# Reshaping a minibinder against urease accessory protein UreF

The binder in this study covered a mostly helical surface on UreF, a urease accessory protein from Saccharibacillus. The patch joined a helix near the target's N-terminus to a later helix rich in leucine and lysine, along with the loop that follows.

Target sequence: MHSGQKLLSYMTLLETSSPSPVGCIKEDMNGNRLSGVEAFEEVMRSYIHPRLTHIEGRAIEDLYGAFARGDVETAFRIDRSLRTKTCPNEIDTEMRRSGRKVLKLSKSLYPWINFAPFAEALQTGQAFGCLPLCYAWINFNLEIEPEQAVTAYLYHHTTLYVDHCARLLNLDDVTRRKLLMRMIDDVSERWSRARTTTEPAFMSADAYGTPIQKTL

Starting minibinder, 93 residues: SPMKDALREMIQRIGMATIRFKNPVLTKKAARLLRALENGADYDDVYEKIKELLNEYADSIDEDTFWELKASNDPGDEEEALAEFMEEVRRVQ

Here is the predicted structure of the unmutated complex.
Amino acid sequence: MHSGQKLLSYMTLLETSSPSPVGCIKEDMNGNRLSGVEAFEEVMRSYIHPRLTHIEGRAIEDLYGAFARGDVETAFRIDRSLRTKTCPNEIDTEMRRSGRKVLKLSKSLYPWINFAPFAEALQTGQAFGCLPLCYAWINFNLEIEPEQAVTAYLYHHTTLYVDHCARLLNLDDVTRRKLLMRMIDDVSERWSRARTTTEPAFMSADAYGTPIQKTL
Amino acid sequence: SPMKDALREMIQRIGMATIRFKNPVLTKKAARLLRALENGADYDDVYEKIKELLNEYADSIDEDTFWELKASNDPGDEEEALAEFMEEVRRVQ
Repeated sequence: MHSGQKLLSYMTLLETSSPSPVGCIKEDMNGNRLSGVEAFEEVMRSYIHPRLTHIEGRAIEDLYGAFARGDVETAFRIDRSLRTKTCPNEIDTEMRRSGRKVLKLSKSLYPWINFAPFAEALQTGQAFGCLPLCYAWINFNLEIEPEQAVTAYLYHHTTLYVDHCARLLNLDDVTRRKLLMRMIDDVSERWSRARTTTEPAFMSADAYGTPIQKTL
Repeated sequence: SPMKDALREMIQRIGMATIRFKNPVLTKKAARLLRALENGADYDDVYEKIKELLNEYADSIDEDTFWELKASNDPGDEEEALAEFMEEVRRVQ
């Protein structure tokens, strides 16, 4: 009950702070206007799910490890590496905005959590403040297991992309639900593979900065 | 029920935050939502209203005021905020 209650609480926080997909999908793999569900699935499988699992999910897991060791310097390095110099600034801005909103709401809802290192780090540029950093810190302090935190993060963002696609293509509810089921299966299977990677993300910092699509 | 307990806890935390931030309009909205939940409101509707309330709260926070919010590890401060919020819950119609 305590763990399930805590999970519901921070899920509400995540849904409020990150209500729209980062880097909306409007084009297929060839740069043409998105025309159908199959083209959308190809973009998800080729770019979005690899980013969500191998970059963002891995980052959340590595951040948990850093926090458990009290190694905030490594956590801030992971956060800075999530920023990419080849991504459009508005995508980096969206991830920062969502991260700041998570911190803002969490400081108010959970005043016993220590936020002092984050305030200084954000002011000095030691931390960029991406959503994965802020989300991992809160869930770590709520004693949510990293697997639950990552899974919730992946499913939430996958759902956002599917719902965006459904609106863009005017999908009926049955088609949307079937698409969502296929996309949840894909992201879950990819996460299973990403978890078997043994190299810590901070030792491969450039991997977090690699752009996965130029329109992002 | 476990779902109702989770929804109640979230509304109470929002209410406590609005007390600390001294926002009586949002305190009253949170109090009404808690009354609705206790009176049998649909859980999905309550959940959506919780997200709306969190958005209103986030939008109402002045950046300078937010960073000057007292960080408190004192359990008594939380107990006092909850008691004050629950008094507002009793007052609302």

All structures and changes in binding were computed, not measured. Each round applied a few replacements to the best design so far, called the reference.

## Round 1: Glu9Leu, Ile61Trp and Phe66Gln

With Glu9Leu, Ile61Trp and Phe66Gln, the binder scored below the starting design. Its Phe66 had rested against target Leu103, Lys104 and Lys107, whereas glutamine made no lasting contact. Binder Trp61 added target Leu105, but a salt bridge to target Arg100 and a hydrogen bond to Lys104 disappeared. Losing the phenyl ring may have contributed.

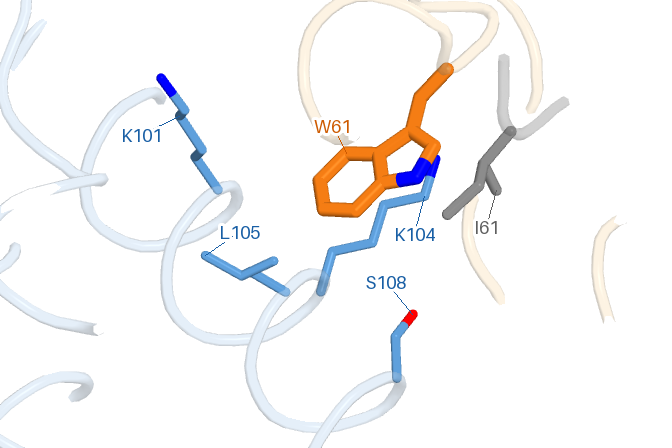
Ile61Trp is shown with the old side chain gray, the new one orange, and target Lys101, Lys104, Leu105 and Ser108 blue. These views use one predicted model apiece and draw its polar contacts as dashes; the text counts only contacts that most of the models share.

## Round 2: Asp5Ile and Arg20Tyr

Asp5Ile and Arg20Tyr greatly reduced predicted binding. The isoleucine made fuller contact with target Gln5, but the tyrosine gave up the arginine's contact with target Pro111. Arginine's long, flexible chain may suit that loop better than a rigid ring.

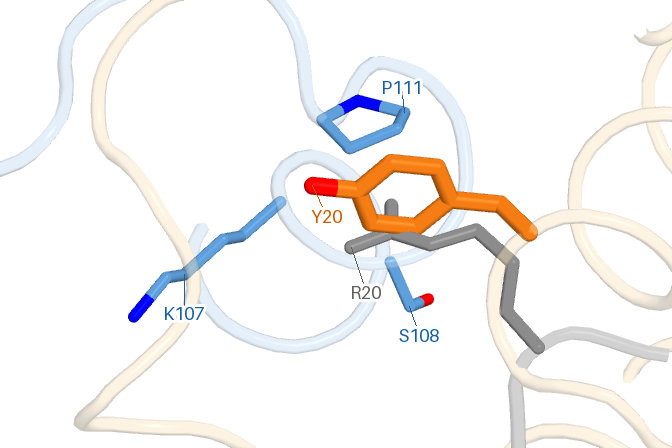
Arg20Tyr is shown with target Lys107, Ser108 and Pro111.

## Round 3: Arg20Met and Ile50Trp

Together, Arg20Met and Ile50Trp were predicted to be deleterious. The tryptophan lay against target Thr12 and Leu109, where isoleucine had only grazed Thr12. However, the methionine lost target Pro111, and other binder residues lost contacts with target Tyr110, Ser108 and Lys104. The added bulk apparently did not compensate.

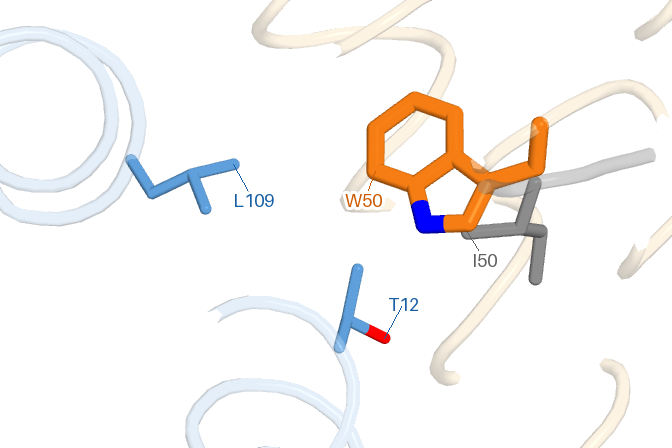
Ile50Trp appears beside target Thr12 and Leu109.

## Round 4: Glu9Met and Leu54Tyr

The variant carrying Glu9Met and Leu54Tyr scored far below the reference. Binder position 9 remained peripheral. The tyrosine kept leucine's contacts with target Thr16 and Leu109 and added Thr12 and Leu105, while binder Tyr47 lost its close fit against target Glu15. The contacts alone do not explain so large a drop, though a bulky phenol may fit poorly between the target helices.

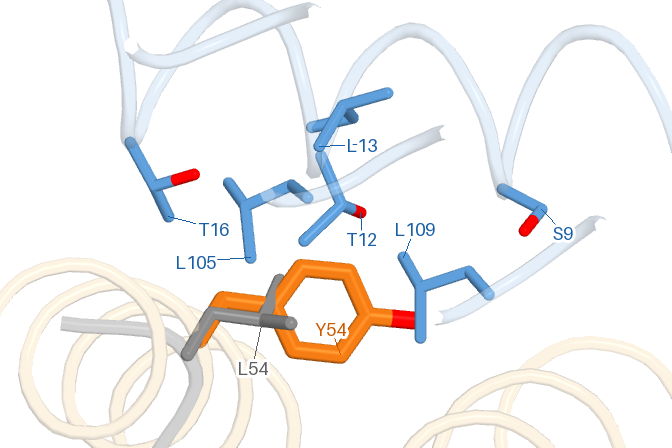
Leu54Tyr is drawn among target Thr12, Thr16, Leu105 and Leu109.

## Round 5: Arg20Met, Tyr47Met and Leu69Gln

After Arg20Met, Tyr47Met and Leu69Gln, the design was predicted to bind more weakly. Binder Met47 still met target Thr12 but lacked the hydroxyl that had hydrogen-bonded to target Glu15, and binder Met20 again lost target Pro111. Either loss could have mattered. Binder position 69 kept its hydrogen bond to target Lys107, which used the binder's backbone.

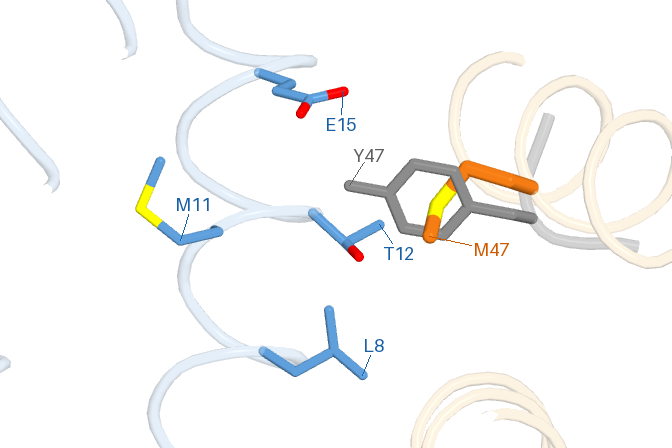
Tyr47Met is shown with target Leu8, Met11, Thr12 and Glu15.

## Round 6: Ala6Ile, Leu54Ile and Ile61Trp

The combination of Ala6Ile, Leu54Ile and Ile61Trp was far inferior by the score. Binder position 6 kept its partners, but Ile54 traded target Thr16 and Leu109 for Leu105, and the tryptophan left target Lys104. Isoleucine branches closer to the backbone than leucine, so it may fill the same space differently.

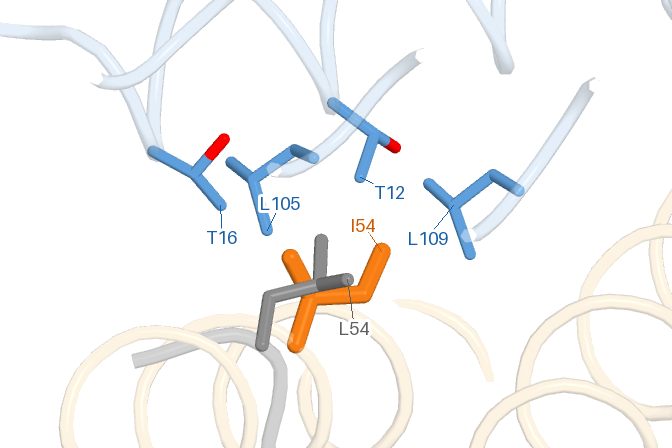
Leu54Ile appears with target Thr12, Thr16, Leu105 and Leu109.

## Round 7: Glu9Ile, Arg13Tyr and Ile61Tyr

Glu9Ile, Arg13Tyr and Ile61Tyr were predicted to be strongly deleterious. In the reference, binder Arg13 hydrogen-bonded to the backbone of target Leu109 and leaned on Tyr110, while binder Ile61 met target Lys104. The variant could not be placed reliably, so there were no new contacts to interpret.

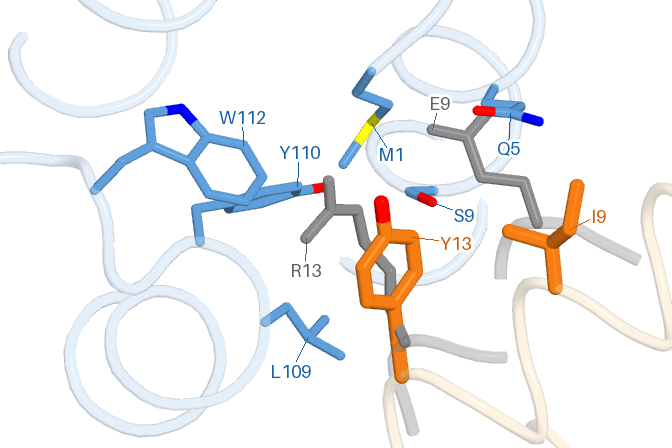
Arg13Tyr and Glu9Ile are drawn with target Gln5, Ser9, Leu109 and Tyr110.

## Round 8: Glu9Gln and Ala17Glu

With Glu9Gln and Ala17Glu, predicted binding was sharply reduced. Binder Glu17 gained a hydrogen bond to target Ser108, which alanine had simply touched. Meanwhile, binder Arg13 lost its hold on target Leu109 and Tyr110 and took over Pro111 from binder Arg20. A larger residue between the two arginines may have disturbed both.

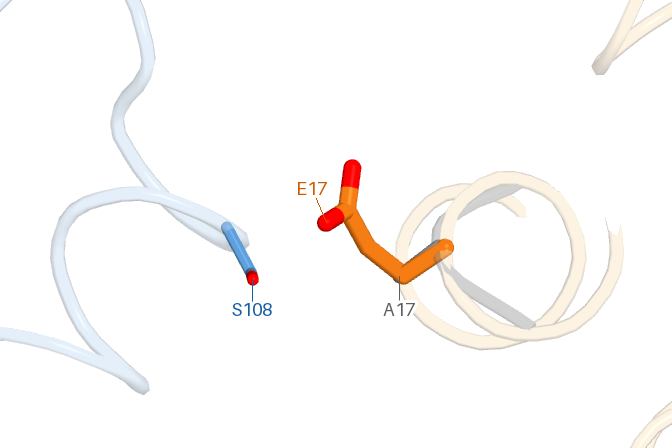
Ala17Glu is shown beside target Ser108, with the old binder laid onto the new pose.

## Round 9: Trp67Tyr, Lys70Leu and Asp77Asn

With Trp67Tyr, Lys70Leu and Asp77Asn, the binder scored above the starting design and became the reference. Its Lys70 had made no lasting contact, but leucine settled against target Leu103, Phe115 and Ala119, with a backbone-to-backbone hydrogen bond to Ala116. Binder Trp67 had touched target Ala119; the tyrosine instead hydrogen-bonded to target Arg100 and met Gln123. Binder position 77 stayed off the interface.

Nearby, binder Ser72 replaced Leu69 in bonding to target Lys107, and binder Pro75 reached target Pro111. Covering a hydrophobic patch with leucine plausibly helped, though no replacement was tested alone.

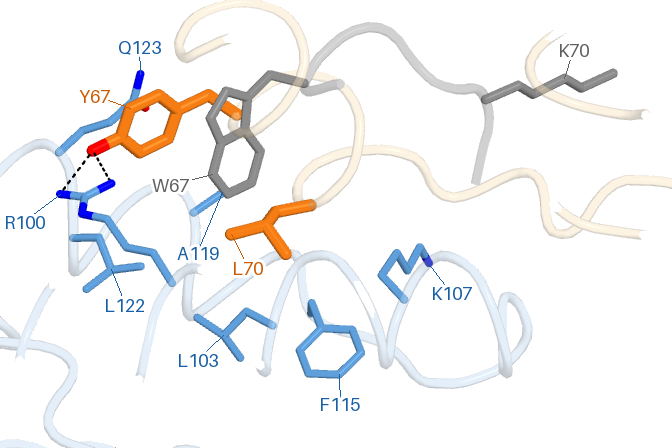
Trp67Tyr and Lys70Leu appear with target Arg100, Leu103, Phe115, Ala119 and Gln123.

## Round 10: Arg13Ile and Ala58Leu

Arg13Ile and Ala58Leu left predicted binding essentially unchanged, and neither was kept. The binder shifted, and its Ile13 touched target Tyr10 and Leu109 without arginine's hydrogen bond. Binder Leu58 kept alanine's partners and also reached target Leu14. New hydrophobic contacts may have offset the losses.

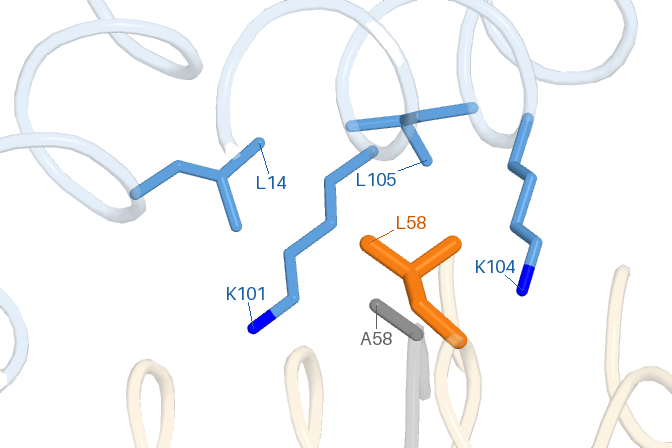
Ala58Leu is drawn with target Leu14, Lys101, Lys104 and Leu105.

## Round 11: Ile14Leu, Ala58Gln and Glu63Trp

The design with Ile14Leu, Ala58Gln and Glu63Trp scored far below the reference. Its placement was too uncertain to assign contacts. Tryptophan could not have preserved the salt bridge from binder Glu63 to target Arg100, and glutamine put a polar group where alanine had met target Lys101 and Leu105. Both are possible causes.

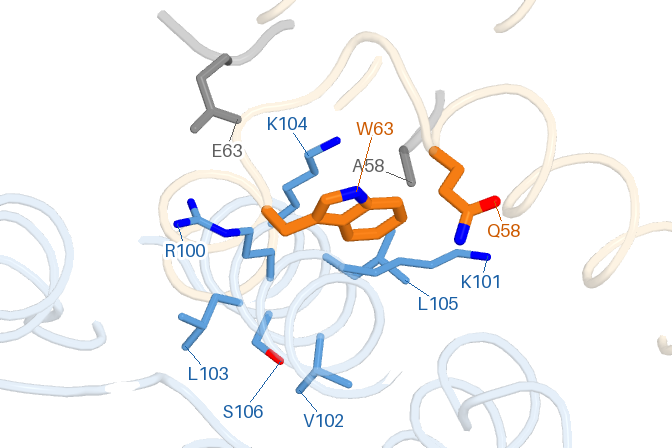
Ala58Gln and Glu63Trp are laid onto the earlier design's pose, beside target Arg100 through Ser106.

## Round 12: Leu54Ile, Ile61Gln and Pro75Tyr

Leu54Ile, Ile61Gln and Pro75Tyr gave a design predicted to bind much more weakly. Binder Ile54 lost target Leu13, and binder Gln61 still touched target Lys104 but no longer made the backbone hydrogen bond. The tyrosine kept target Pro111 and added Trp112. As in round 6, the result was consistent with a preference for leucine's shape at binder position 54.

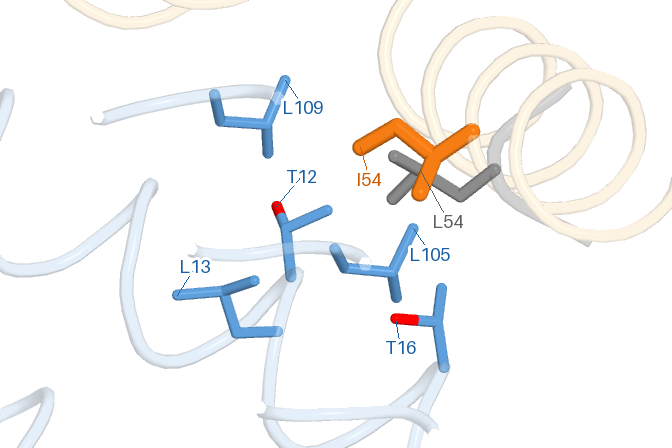
Leu54Ile is shown among target Thr12, Leu13, Thr16, Leu105 and Leu109.

## Round 13: Arg35Lys and Tyr57Leu

Arg35Lys and Tyr57Leu improved predicted binding, and both were carried into the new reference. Binder Tyr57 had hydrogen-bonded to target Ser108. Leucine lay against target Leu105 instead, while binder Phe21 came into contact with target Ser108. Since binder position 35 made no lasting contact in either form, the new leucine pairing is the likelier explanation, though it was not isolated.

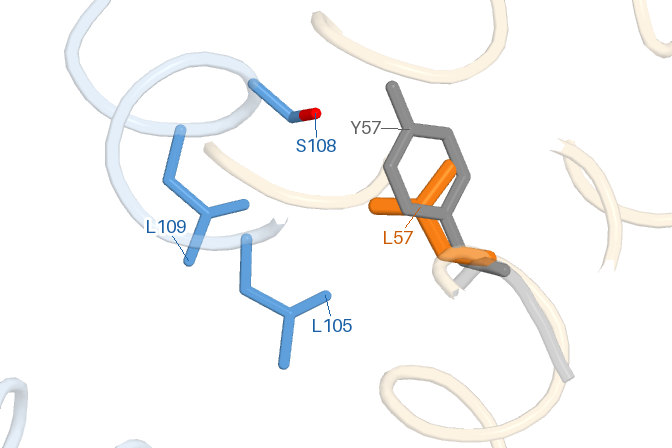
Tyr57Leu appears beside target Leu105, Ser108 and Leu109.

## Round 14: Glu9Asp, Leu57Trp and Leu70Tyr

The variant with Glu9Asp, Leu57Trp and Leu70Tyr was far inferior by the score. The tryptophan exchanged target Leu105 for a hydrogen bond to Ser108, which binder Phe21 no longer touched. The tyrosine stayed on the hydrophobic patch but lost the backbone bond to target Ala116, and the aspartate lost target Met1. Large rings may have fitted the leucine sites poorly.

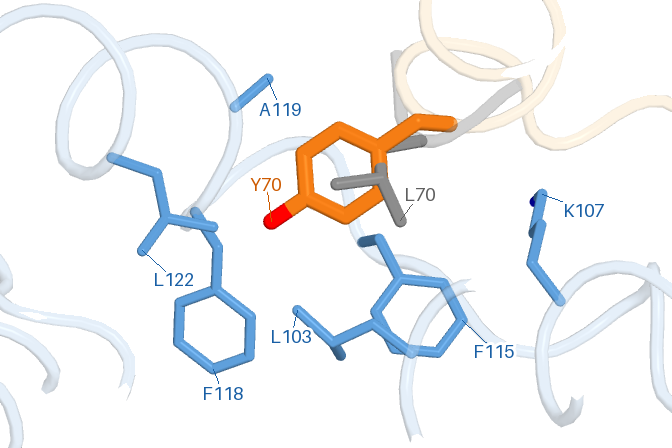
Leu70Tyr is drawn with target Leu103, Phe115, Ala119 and Leu122.

## Round 15: Arg13Phe and Phe66Asp

Arg13Phe and Phe66Asp were predicted to be highly deleterious. The binder shifted, and its Phe13 met target Gln5 and Leu8 in place of Leu109 and Tyr110. Binder Asp66 only brushed target Arg100 and Lys104, despite their opposite charge. The original ring had covered both along with target Leu103, suggesting that their hydrocarbon portions mattered here.

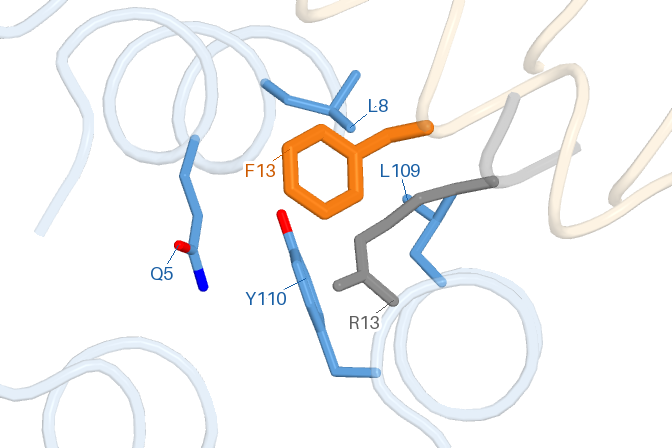
Arg13Phe is shown with target Gln5, Leu8, Leu109 and Tyr110.

## Round 16: Leu54Ala and Leu69Lys

After Leu54Ala and Leu69Lys, the design scored below the reference. Binder Leu54 had spanned target Leu13, Thr16, Leu105 and Leu109, whereas alanine hardly reached the surface and probably left a gap. The new lysine had little contact with target Lys107, perhaps because like charges repel. A new salt bridge from binder Asp59 to target Lys101 did not rescue the design.

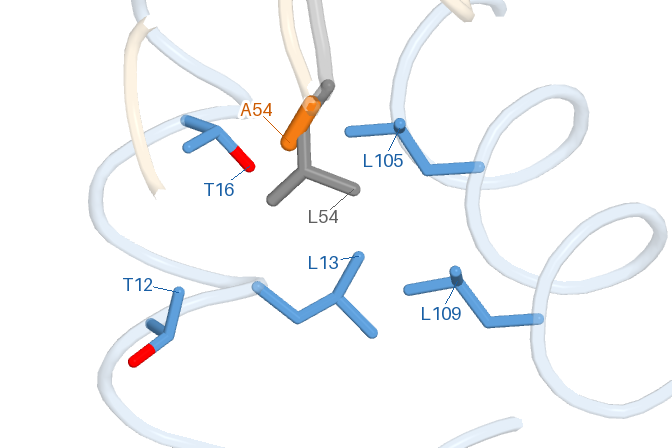
Leu54Ala appears among target Leu13, Thr16, Leu105 and Leu109.

## Round 17: Met10Thr and Ala17Leu

Met10Thr and Ala17Leu reduced predicted binding by a wide margin. In a shifted pose, the threonine gave up methionine's contact with target Ser9, touching Leu8 and hydrogen-bonding to the backbone of Gly4. The leucine still met target Ser108, but binder Arg13 lost its bond to target Leu109. This echoed round 8 and suggested limited room at binder position 17.

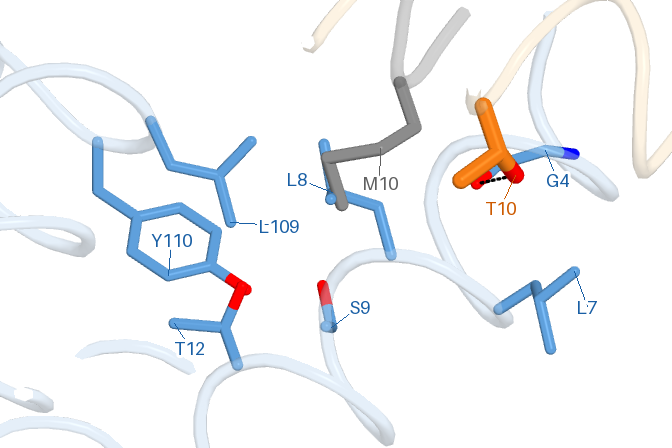
Met10Thr is drawn with target Gly4, Leu8, Ser9 and Leu109.

## The final design

The best design came from round 13 and carried Arg35Lys, Tyr57Leu, Trp67Tyr, Lys70Leu and Asp77Asn. It scored far above the start, and its interface was predicted with confidence.

Final sequence: SPMKDALREMIQRIGMATIRFKNPVLTKKAARLLKALENGADYDDVYEKIKELLNELADSIDEDTFYELLASNDPGNEEEALAEFMEEVRRVQ

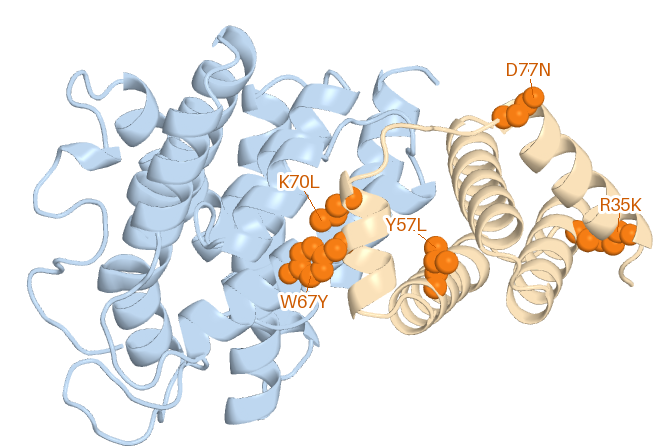
The final complex is shown with the target pale blue, the binder pale orange, and side chains that differ from the start as orange spheres.

## What UreF wants from a binder

Because replacements always came in groups, preferences at single positions are inferences. The predictions favored leucine at three binder sites: position 54 bridging the target helices at Leu13, Thr16, Leu105 and Leu109, position 57 against target Leu105, and position 70 on target Leu103, Phe115 and Ala119. They also favored binder Phe66 across target Arg100, Leu103 and Lys104, and a small alanine at position 17 facing target Ser108.

Polar side chains completed the favored interface. Binder Tyr47 and Lys51 engaged target Glu15, binder Glu63 and Tyr67 engaged target Arg100, and binder Arg20 rested on target Pro111. Binder Arg13 bonded to the backbone of target Leu109, although isoleucine was tolerated there alongside Ala58Leu.

The predictions disfavored designs that put large rings at the three leucine sites, shortened or rebranched binder Leu54, enlarged Ala17, made Phe66 polar, or replaced Arg20 or Ile61. Extra contacts often came with losses elsewhere, and the best-scoring designs added hydrophobic contact while keeping most of the surrounding polar bonds.